# Nanobody mutations against an antirestriction protein

Target antirestriction protein: MKQTFGQVFNTHPLLETHFYNMADRVSGGDYKGGSWNDSEPSEGVLYAKLNSPQEKIKATNPAAYVETEVSTDAFSIVVNLYFWSDLSFQLTGELKELAIKRFHALRDWAVNEHPDAGDIYQLTD

Starting nanobody, numbered sequentially along the chain: QVQLVESGGGLVQAGDSLRLSCAASGRTSRIYVVAWFRQAPGKEREFVAAIRWSRGNTYYADSVRGRFTISKDNAKNTVNLRMNSLKSEDTAIYYCAASVMFPGGRLGREGAYHYWGQGTQVTVSS

Modelled complex:
Amino acid sequence: MKQTFGQVFNTHPLLETHFYNMADRVSGGDYKGGSWNDSEPSEGVLYAKLNSPQEKIKATNPAAYVETEVSTDAFSIVVNLYFWSDLSFQLTGELKELAIKRFHALRDWAVNEHPDAGDIYQLTD
Amino acid sequence: QVQLVESGGGLVQAGDSLRLSCAASGRTSRIYVVAWFRQAPGKEREFVAAIRWSRGNTYYADSVRGRFTISKDNAKNTVNLRMNSLKSEDTAIYYCAASVMFPGGRLGREGAYHYWGQGTQVTVSS
Repeated sequence: MKQTFGQVFNTHPLLETHFYNMADRVSGGDYKGGSWNDSEPSEGVLYAKLNSPQEKIKATNPAAYVETEVSTDAFSIVVNLYFWSDLSFQLTGELKELAIKRFHALRDWAVNEHPDAGDIYQLTD
Repeated sequence: QVQLVESGGGLVQAGDSLRLSCAASGRTSRIYVVAWFRQAPGKEREFVAAIRWSRGNTYYADSVRGRFTISKDNAKNTVNLRMNSLKSEDTAIYYCAASVMFPGGRLGREGAYHYWGQGTQVTVSS
């Protein structure tokens, strides 16, 4: 059974705050808010997609010294990947397993199919 | 999933060198980091060294820096720990661990690792 971001945040409300904090951290403060909607570009590939007047947003991978401006959709995907990765280290049980599953499904699709695959790869390597 | 098997442990004299190997199998393309941890009797498991799977960056605990070298053999999907100038304090069970998720700054924490080997005993006598 697939769980949307709405369903996850209804069940675990503190995760929603954590998600938005992750968006801020990934952008180094360049993220200025917006609405996030569920997106399923391929079966089993789910992410929260940012709807924002910003067309481009800075995204960072401090561990690899990567900082680049990307499309808002690529930024959304990177935030989702950091969110699931962080949860996989902090949580246990079903939610940990969900985080691992969501991370790999999204990243495998994104680095092979997304128009900004190269940026997404570098930002999450 | 990912399976890890350690080898190369044994009994050696202080000052000797020893090489541990960690063979990775399964979904190894998902590995981000491989690390060595060790646990002496009555102590908590502690970080020894880590290597980033794709980029090859290495990280070491202060107690082993300059004496131990972690490296990866891409052809064999193995990670090696070469331990030089061994001391009695290095006696422990050495564990190989792999993270399949982006760990950030958590490389030294055992909670950052999703798969673990069975361990291999290293004993350093004086």

All structures and binding effects here are computed, and it would take experiments to confirm them.

## Candidate 1: Arg30Gly

Arg30Gly removed a long, positive side chain from the nanobody's CDR1. The starting design had no reliable placement on the target, so Arg30 had no identifiable partners. Predicted affinity was lower with glycine. The pose stayed uncertain, leaving no contacts to explain the drop, and the starting sequence remained the working design.

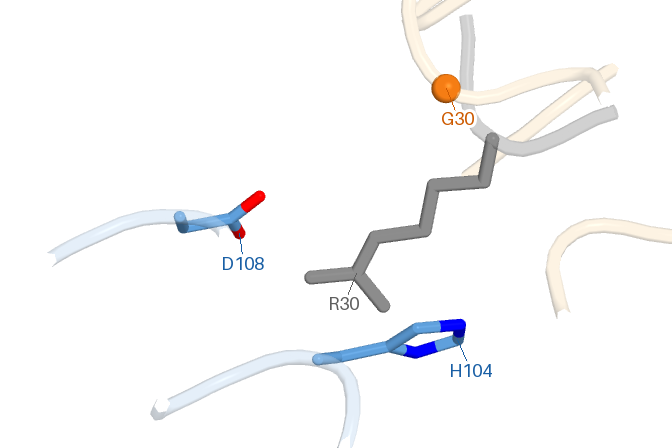
Arg30Gly with target His104 and Asp108, showing the old side chain in gray, the new one in orange and target residues in blue. Only one of the repeated predictions is pictured each time, with dashes for its possible hydrogen bonds; the description keeps to bonds found in a majority of the models.

## Candidate 2: Arg55Asp and Phe102Trp

Arg55Asp reversed a charge in CDR2, while Phe102Trp enlarged an aromatic ring in CDR3. Neither original residue had known contacts. Together the mutations were expected to hurt, and they were dropped. The model still could not place the nanobody, and the loss could have come from either change.

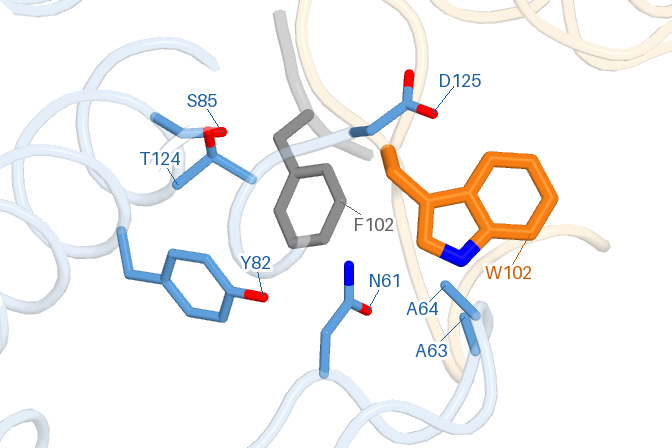
Phe102Trp with target residues including Tyr82, Ser85 and Thr124.

## Candidate 3: Gly111Ser

Gly111Ser added a small polar side chain to CDR3, at a position with no established partner. Predicted binding was essentially unchanged. No trustworthy pose emerged, and the working design kept its glycine.

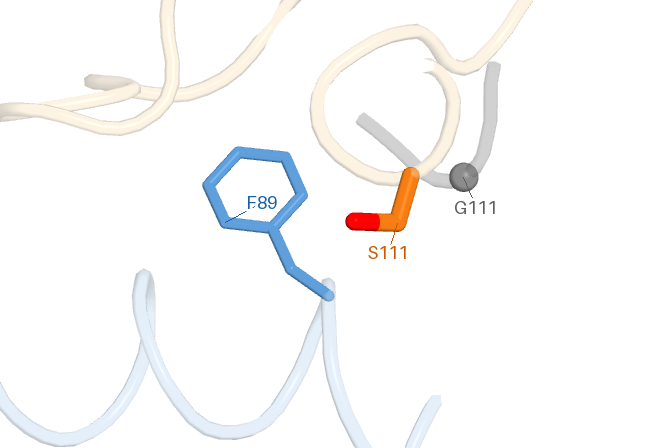
Gly111Ser with target Phe89.

## Candidate 4: Ser54Asp and Phe102Gly

Ser54Asp put a negative charge in CDR2, and Phe102Gly removed the CDR3 ring altogether. What the old residues touched was unknown. The pair gave weaker predicted binding, still without a settled pose, and was discarded. Losing a large hydrophobic group may have been costly, but its effect could not be separated from that of the added charge.

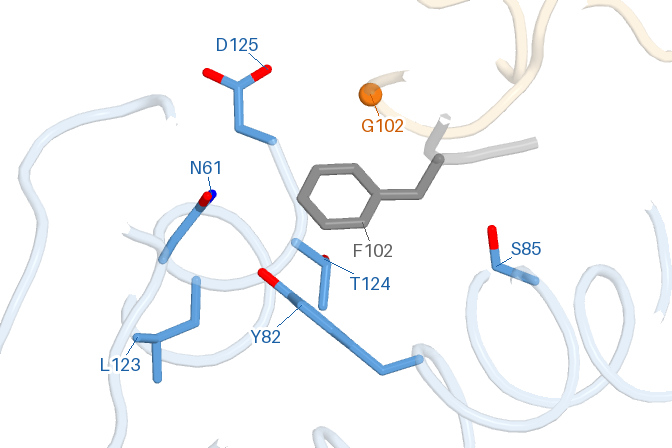
Phe102Gly with target residues including Tyr82, Ser85 and Leu123.

## Candidate 5: Met101Lys

Met101Lys exchanged a hydrophobic CDR3 side chain, whose contacts were also undefined, for a charged one of similar length. Predicted affinity was lower, so methionine stayed. A charge is expensive to bury, but with the placement unresolved that explanation was only a guess.

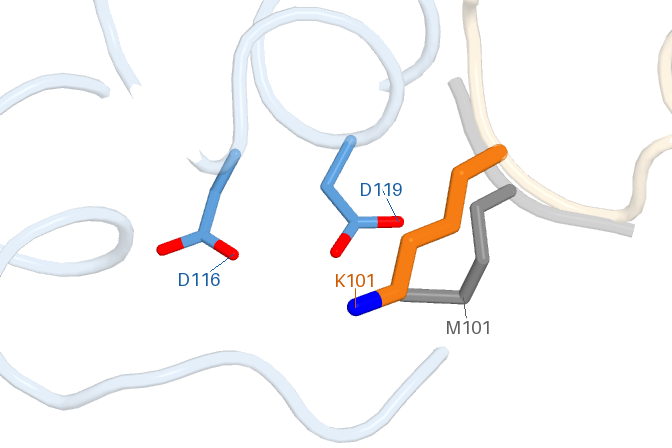
Met101Lys with target Asp116 and Asp119, with the old binder laid onto the new pose.

## Candidate 6: Arg30Val and Tyr32Trp

Arg30Val and Tyr32Trp made CDR1 more hydrophobic, replacing two residues with no assigned partners. This combination was expected to hurt and was not kept. It was again unclear how the nanobody sat. The result echoed Arg30Gly, although the tryptophan could also have contributed.

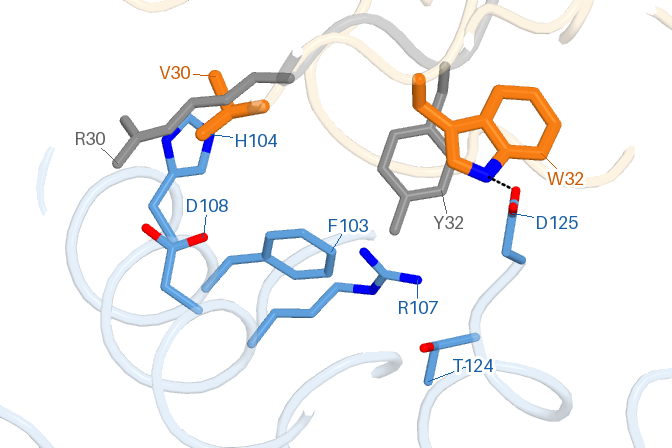
Tyr32Trp and Arg30Val with target residues including Phe103, His104, Arg107 and Asp108.

## Candidate 7: Phe102Asp

Phe102Asp swapped the CDR3 ring, still without defined contacts, for a short acidic side chain. Predicted binding was weaker, and phenylalanine was retained. There was no dependable pose to inspect, but this single mutation suggested that position 102 preferred a hydrophobic group to a carboxylate.

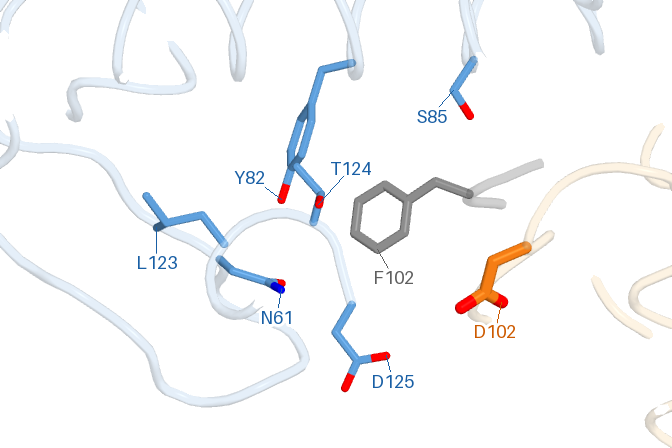
Phe102Asp with target residues including Tyr82, Ser85, Thr124 and Asp125.

## Candidate 8: Arg52Tyr

Arg52Tyr replaced a CDR2 arginine of unknown role with a neutral aromatic residue. Predicted affinity came out lower. The complex remained too uncertain to show why, and the working design was still the starting sequence.

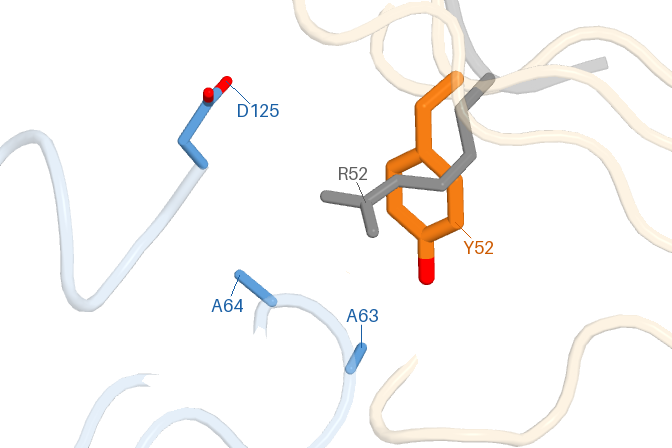
Arg52Tyr with target Ala63, Ala64 and Asp125.

## Candidate 9: Ala112Met

Ala112Met lengthened a small CDR3 side chain that had no identified target contact. Predicted binding was stronger, and this candidate became the working design.

The nanobody now had a credible pose, with Met112 resting against Phe89 on a target helix. Methionine's flexible, sulfur-containing chain suits the face of an aromatic ring, so this contact may have helped settle the loop.

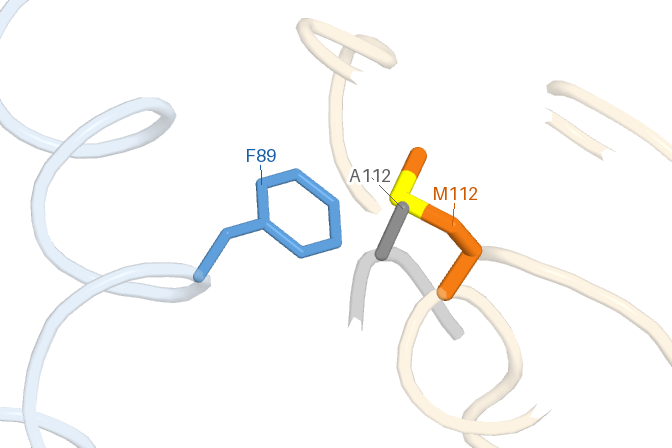
Ala112Met with target Phe89.

## Candidate 10: Phe102Tyr

Phe102Tyr added a hydroxyl to the CDR3 ring. In the working design, Phe102 nestled among the target's Tyr82, Ser85, Phe103 and Thr124, and its backbone hydrogen bonded to Ser85.

Predicted affinity was much lower, and the mutation was rejected. The model could no longer place the nanobody reliably. The site probably had little room beyond the rigid ring, or no partner for a buried hydroxyl. A snug, largely nonpolar site would also fit the earlier results with aspartate, glycine and tryptophan.

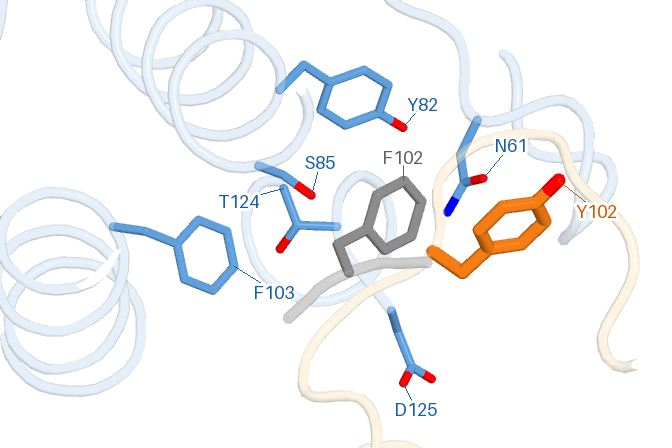
Phe102Tyr with target residues including Tyr82, Ser85, Phe103 and Thr124.

## Candidate 11: Arg55Asn and Met101Val

Arg55Asn neutralized a CDR2 residue that lay against target Ala64 and formed a salt bridge with target Asp125. Met101Val shortened and branched a CDR3 residue that touched the target's Ser85, Ser88, Phe89, Ile100, Phe103 and His104.

The pair weakened predicted binding and was set aside. Asn55 found no lasting partner, while Val101 kept only target Ser85, Ile100 and Phe103. Nanobody Tyr32 lost its hydrogen bond to the target's Thr124 backbone and its contact with Asp125, and nanobody Val100 traded packing against target His104 for Ile100. A loosened grip on the target's C-terminus was a plausible cause, though neither mutation was tested alone.

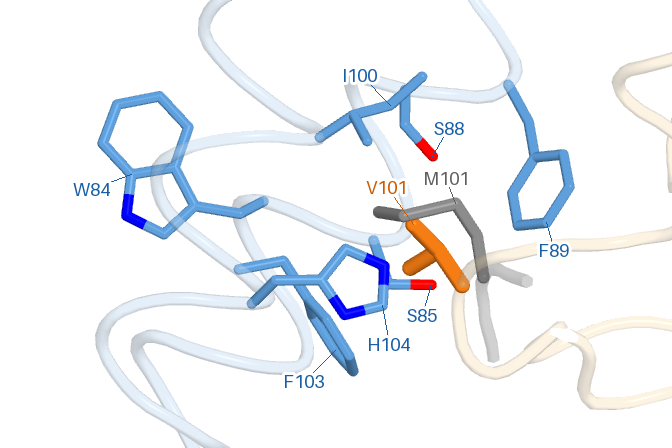
Met101Val with target residues including Ser85, Phe89, Ile100 and Phe103.

## Candidate 12: Arg30Glu

Arg30Glu reversed the charge of a CDR1 residue that leaned on target His104 and formed a salt bridge with target Asp108. The reversal was expected to hurt, so arginine stayed.

The pose became uncertain again. Glutamate might have been repelled by Asp108, but the neutral replacements had also fared poorly, suggesting that arginine's own reach and positive charge were useful here.

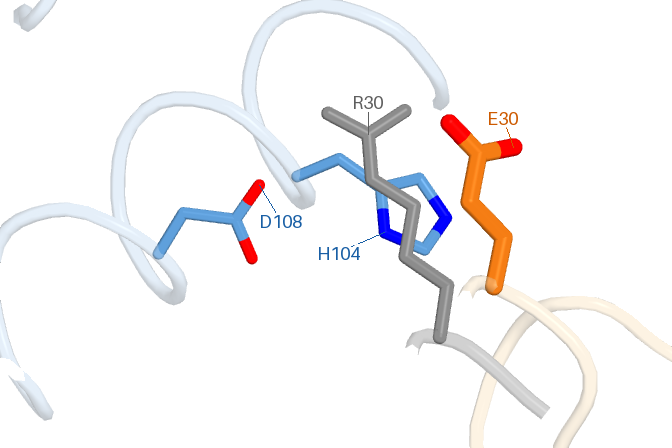
Arg30Glu with target His104 and Asp108.

## Candidate 13: Phe102Met and Gly104Leu

Phe102Met put a flexible chain in place of the ring held among target Tyr82, Ser85, Phe103 and Thr124. Gly104Leu added bulk nearby in CDR3, where glycine only grazed target Phe89.

Predicted affinity was higher, and both mutations joined Ala112Met in the working design. Met102 preserved the ring's contacts and the backbone hydrogen bond to Ser85, while Leu104 reached target Tyr82 and Asp86. Nanobody Val100 and Met101 stopped packing against target His104. Methionine apparently molded to the existing site while leucine covered more of the helix, but the credit could not be divided between them.

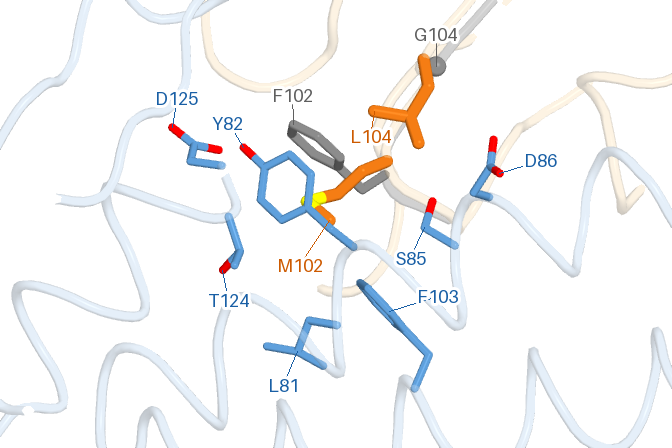
Phe102Met and Gly104Leu with target residues including Tyr82, Ser85, Asp86 and Phe103.

## Candidate 14: Met102Pro

Met102Pro altered both the side chain that contacted target Tyr82, Ser85, Phe103 and Thr124 and the backbone that hydrogen bonded to Ser85. Predicted binding was far weaker, and methionine was kept.

No convincing pose survived. Proline is short, restricts the backbone and has no amide hydrogen to donate, so it could have underfilled the site and disturbed the hydrogen bond at once.

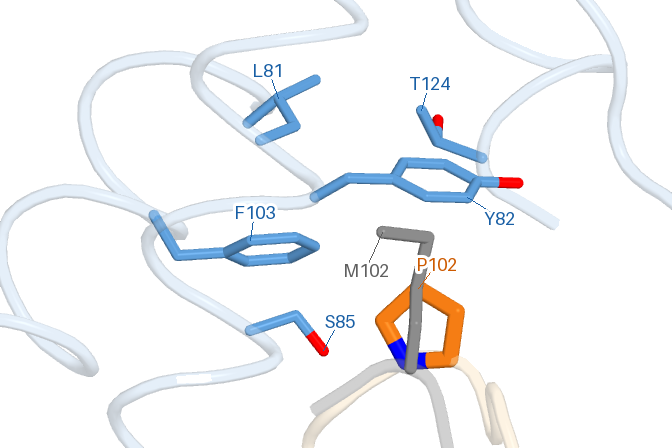
Met102Pro with target Leu81, Tyr82, Ser85, Phe103 and Thr124.

## Candidate 15: Met101Ala

Met101Ala trimmed to a methyl group the CDR3 side chain that spanned target Ser85, Ser88, Phe89, Ile100 and Phe103. Predicted affinity was much higher, making this the working design.

Ala101 still touched target Ser85, Phe89 and Phe103. Nanobody Ser99 and Pro103 now met target Phe89, and Leu104 extended to target Met22. The smaller residue probably let the loop seat more closely, which long lysine or branched valine may not have allowed. The gain came despite losing the salt bridge from Arg30 to target Asp108 and the contact between Met112 and target Phe89, so neither appeared essential in this arrangement.

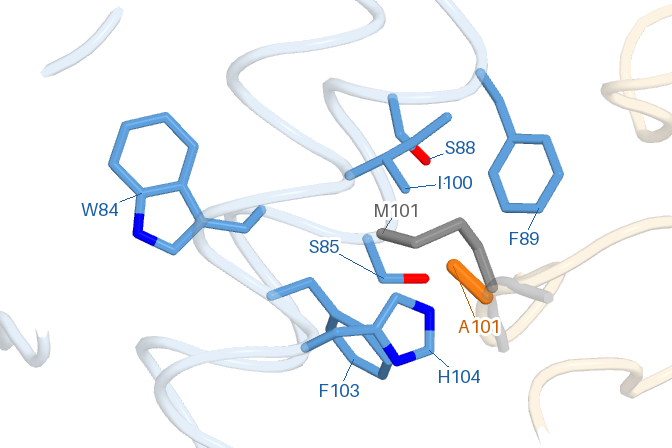
Met101Ala with target residues including Ser85, Phe89, Ile100 and Phe103.

## Candidate 16: Leu104Tyr and His114Val

Leu104Tyr enlarged the CDR3 residue lying against target Met22, Arg25, Tyr82 and Asp86. His114Val replaced another CDR3 residue that touched target Ser88, Phe89, Lys96 and Ile100, hydrogen bonding to Ser88 and, through its backbone, to Lys96.

The combination was expected to hurt badly and was not adopted. The nanobody lost its well-defined placement. Tyrosine may have crowded the space leucine occupied, and valine cannot make histidine's side-chain hydrogen bond. Either or both could have been responsible.

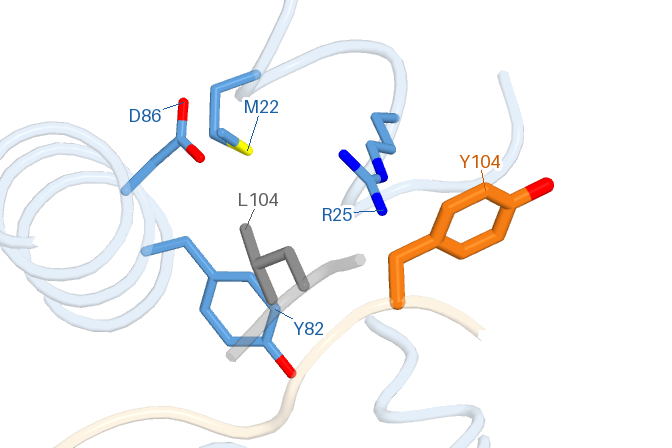
Leu104Tyr with target Met22, Arg25, Tyr82 and Asp86, with the variant laid onto the earlier design's pose.

## The final design and what the target favors

Candidate 15 was the best overall, carrying Met101Ala, Phe102Met, Gly104Leu and Ala112Met. It had a confidently modelled interface and far stronger predicted binding than the starting nanobody.

Final sequence: QVQLVESGGGLVQAGDSLRLSCAASGRTSRIYVVAWFRQAPGKEREFVAAIRWSRGNTYYADSVRGRFTISKDNAKNTVNLRMNSLKSEDTAIYYCAASVAMPLGRLGREGMYHYWGQGTQVTVSS

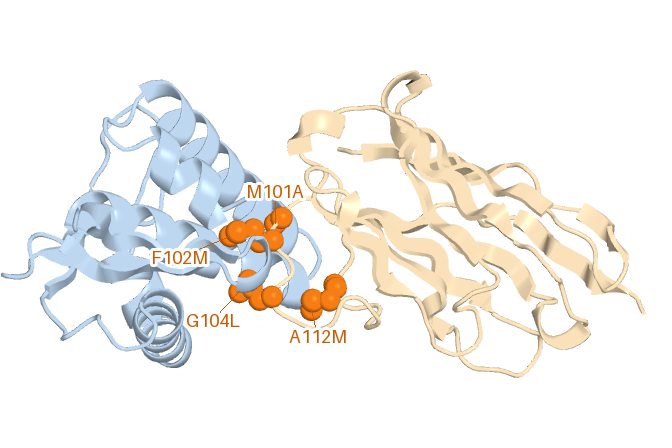
The whole final complex, with the target in pale blue, the nanobody in pale orange and side chains that differ from the start as orange spheres.

The predictions favored a CDR3 fitted closely against the target's helices. Nanobody position 101 did best with a small alanine beside target Ser85, Phe89 and Phe103. Position 102 suited a sizable hydrophobic residue, methionine or phenylalanine, with its backbone free to hydrogen bond to target Ser85. Leucine at 104, introduced together with Met102, covered target Met22, Arg25, Tyr82 and Asp86. Methionine at 112 was predicted to help initially, although its direct contact did not persist.

Polar contacts surrounded that core. Nanobody Tyr32 hydrogen bonded to target Arg107 and the Thr124 backbone, Ser54 and Arg55 held target Asp125, and His114 engaged target Ser88 and Lys96. The predictions supported keeping these residues, though each was only mutated as part of a pair. They also favored retaining Arg52 and Arg30, the latter still resting on target His104.

The clearest things to avoid, by these predictions, were tyrosine, proline or aspartate at nanobody position 102, lysine at 101, and glycine or glutamate at 30. A side chain that let its neighbors settle against the target appeared to be worth more than one that simply touched more of it.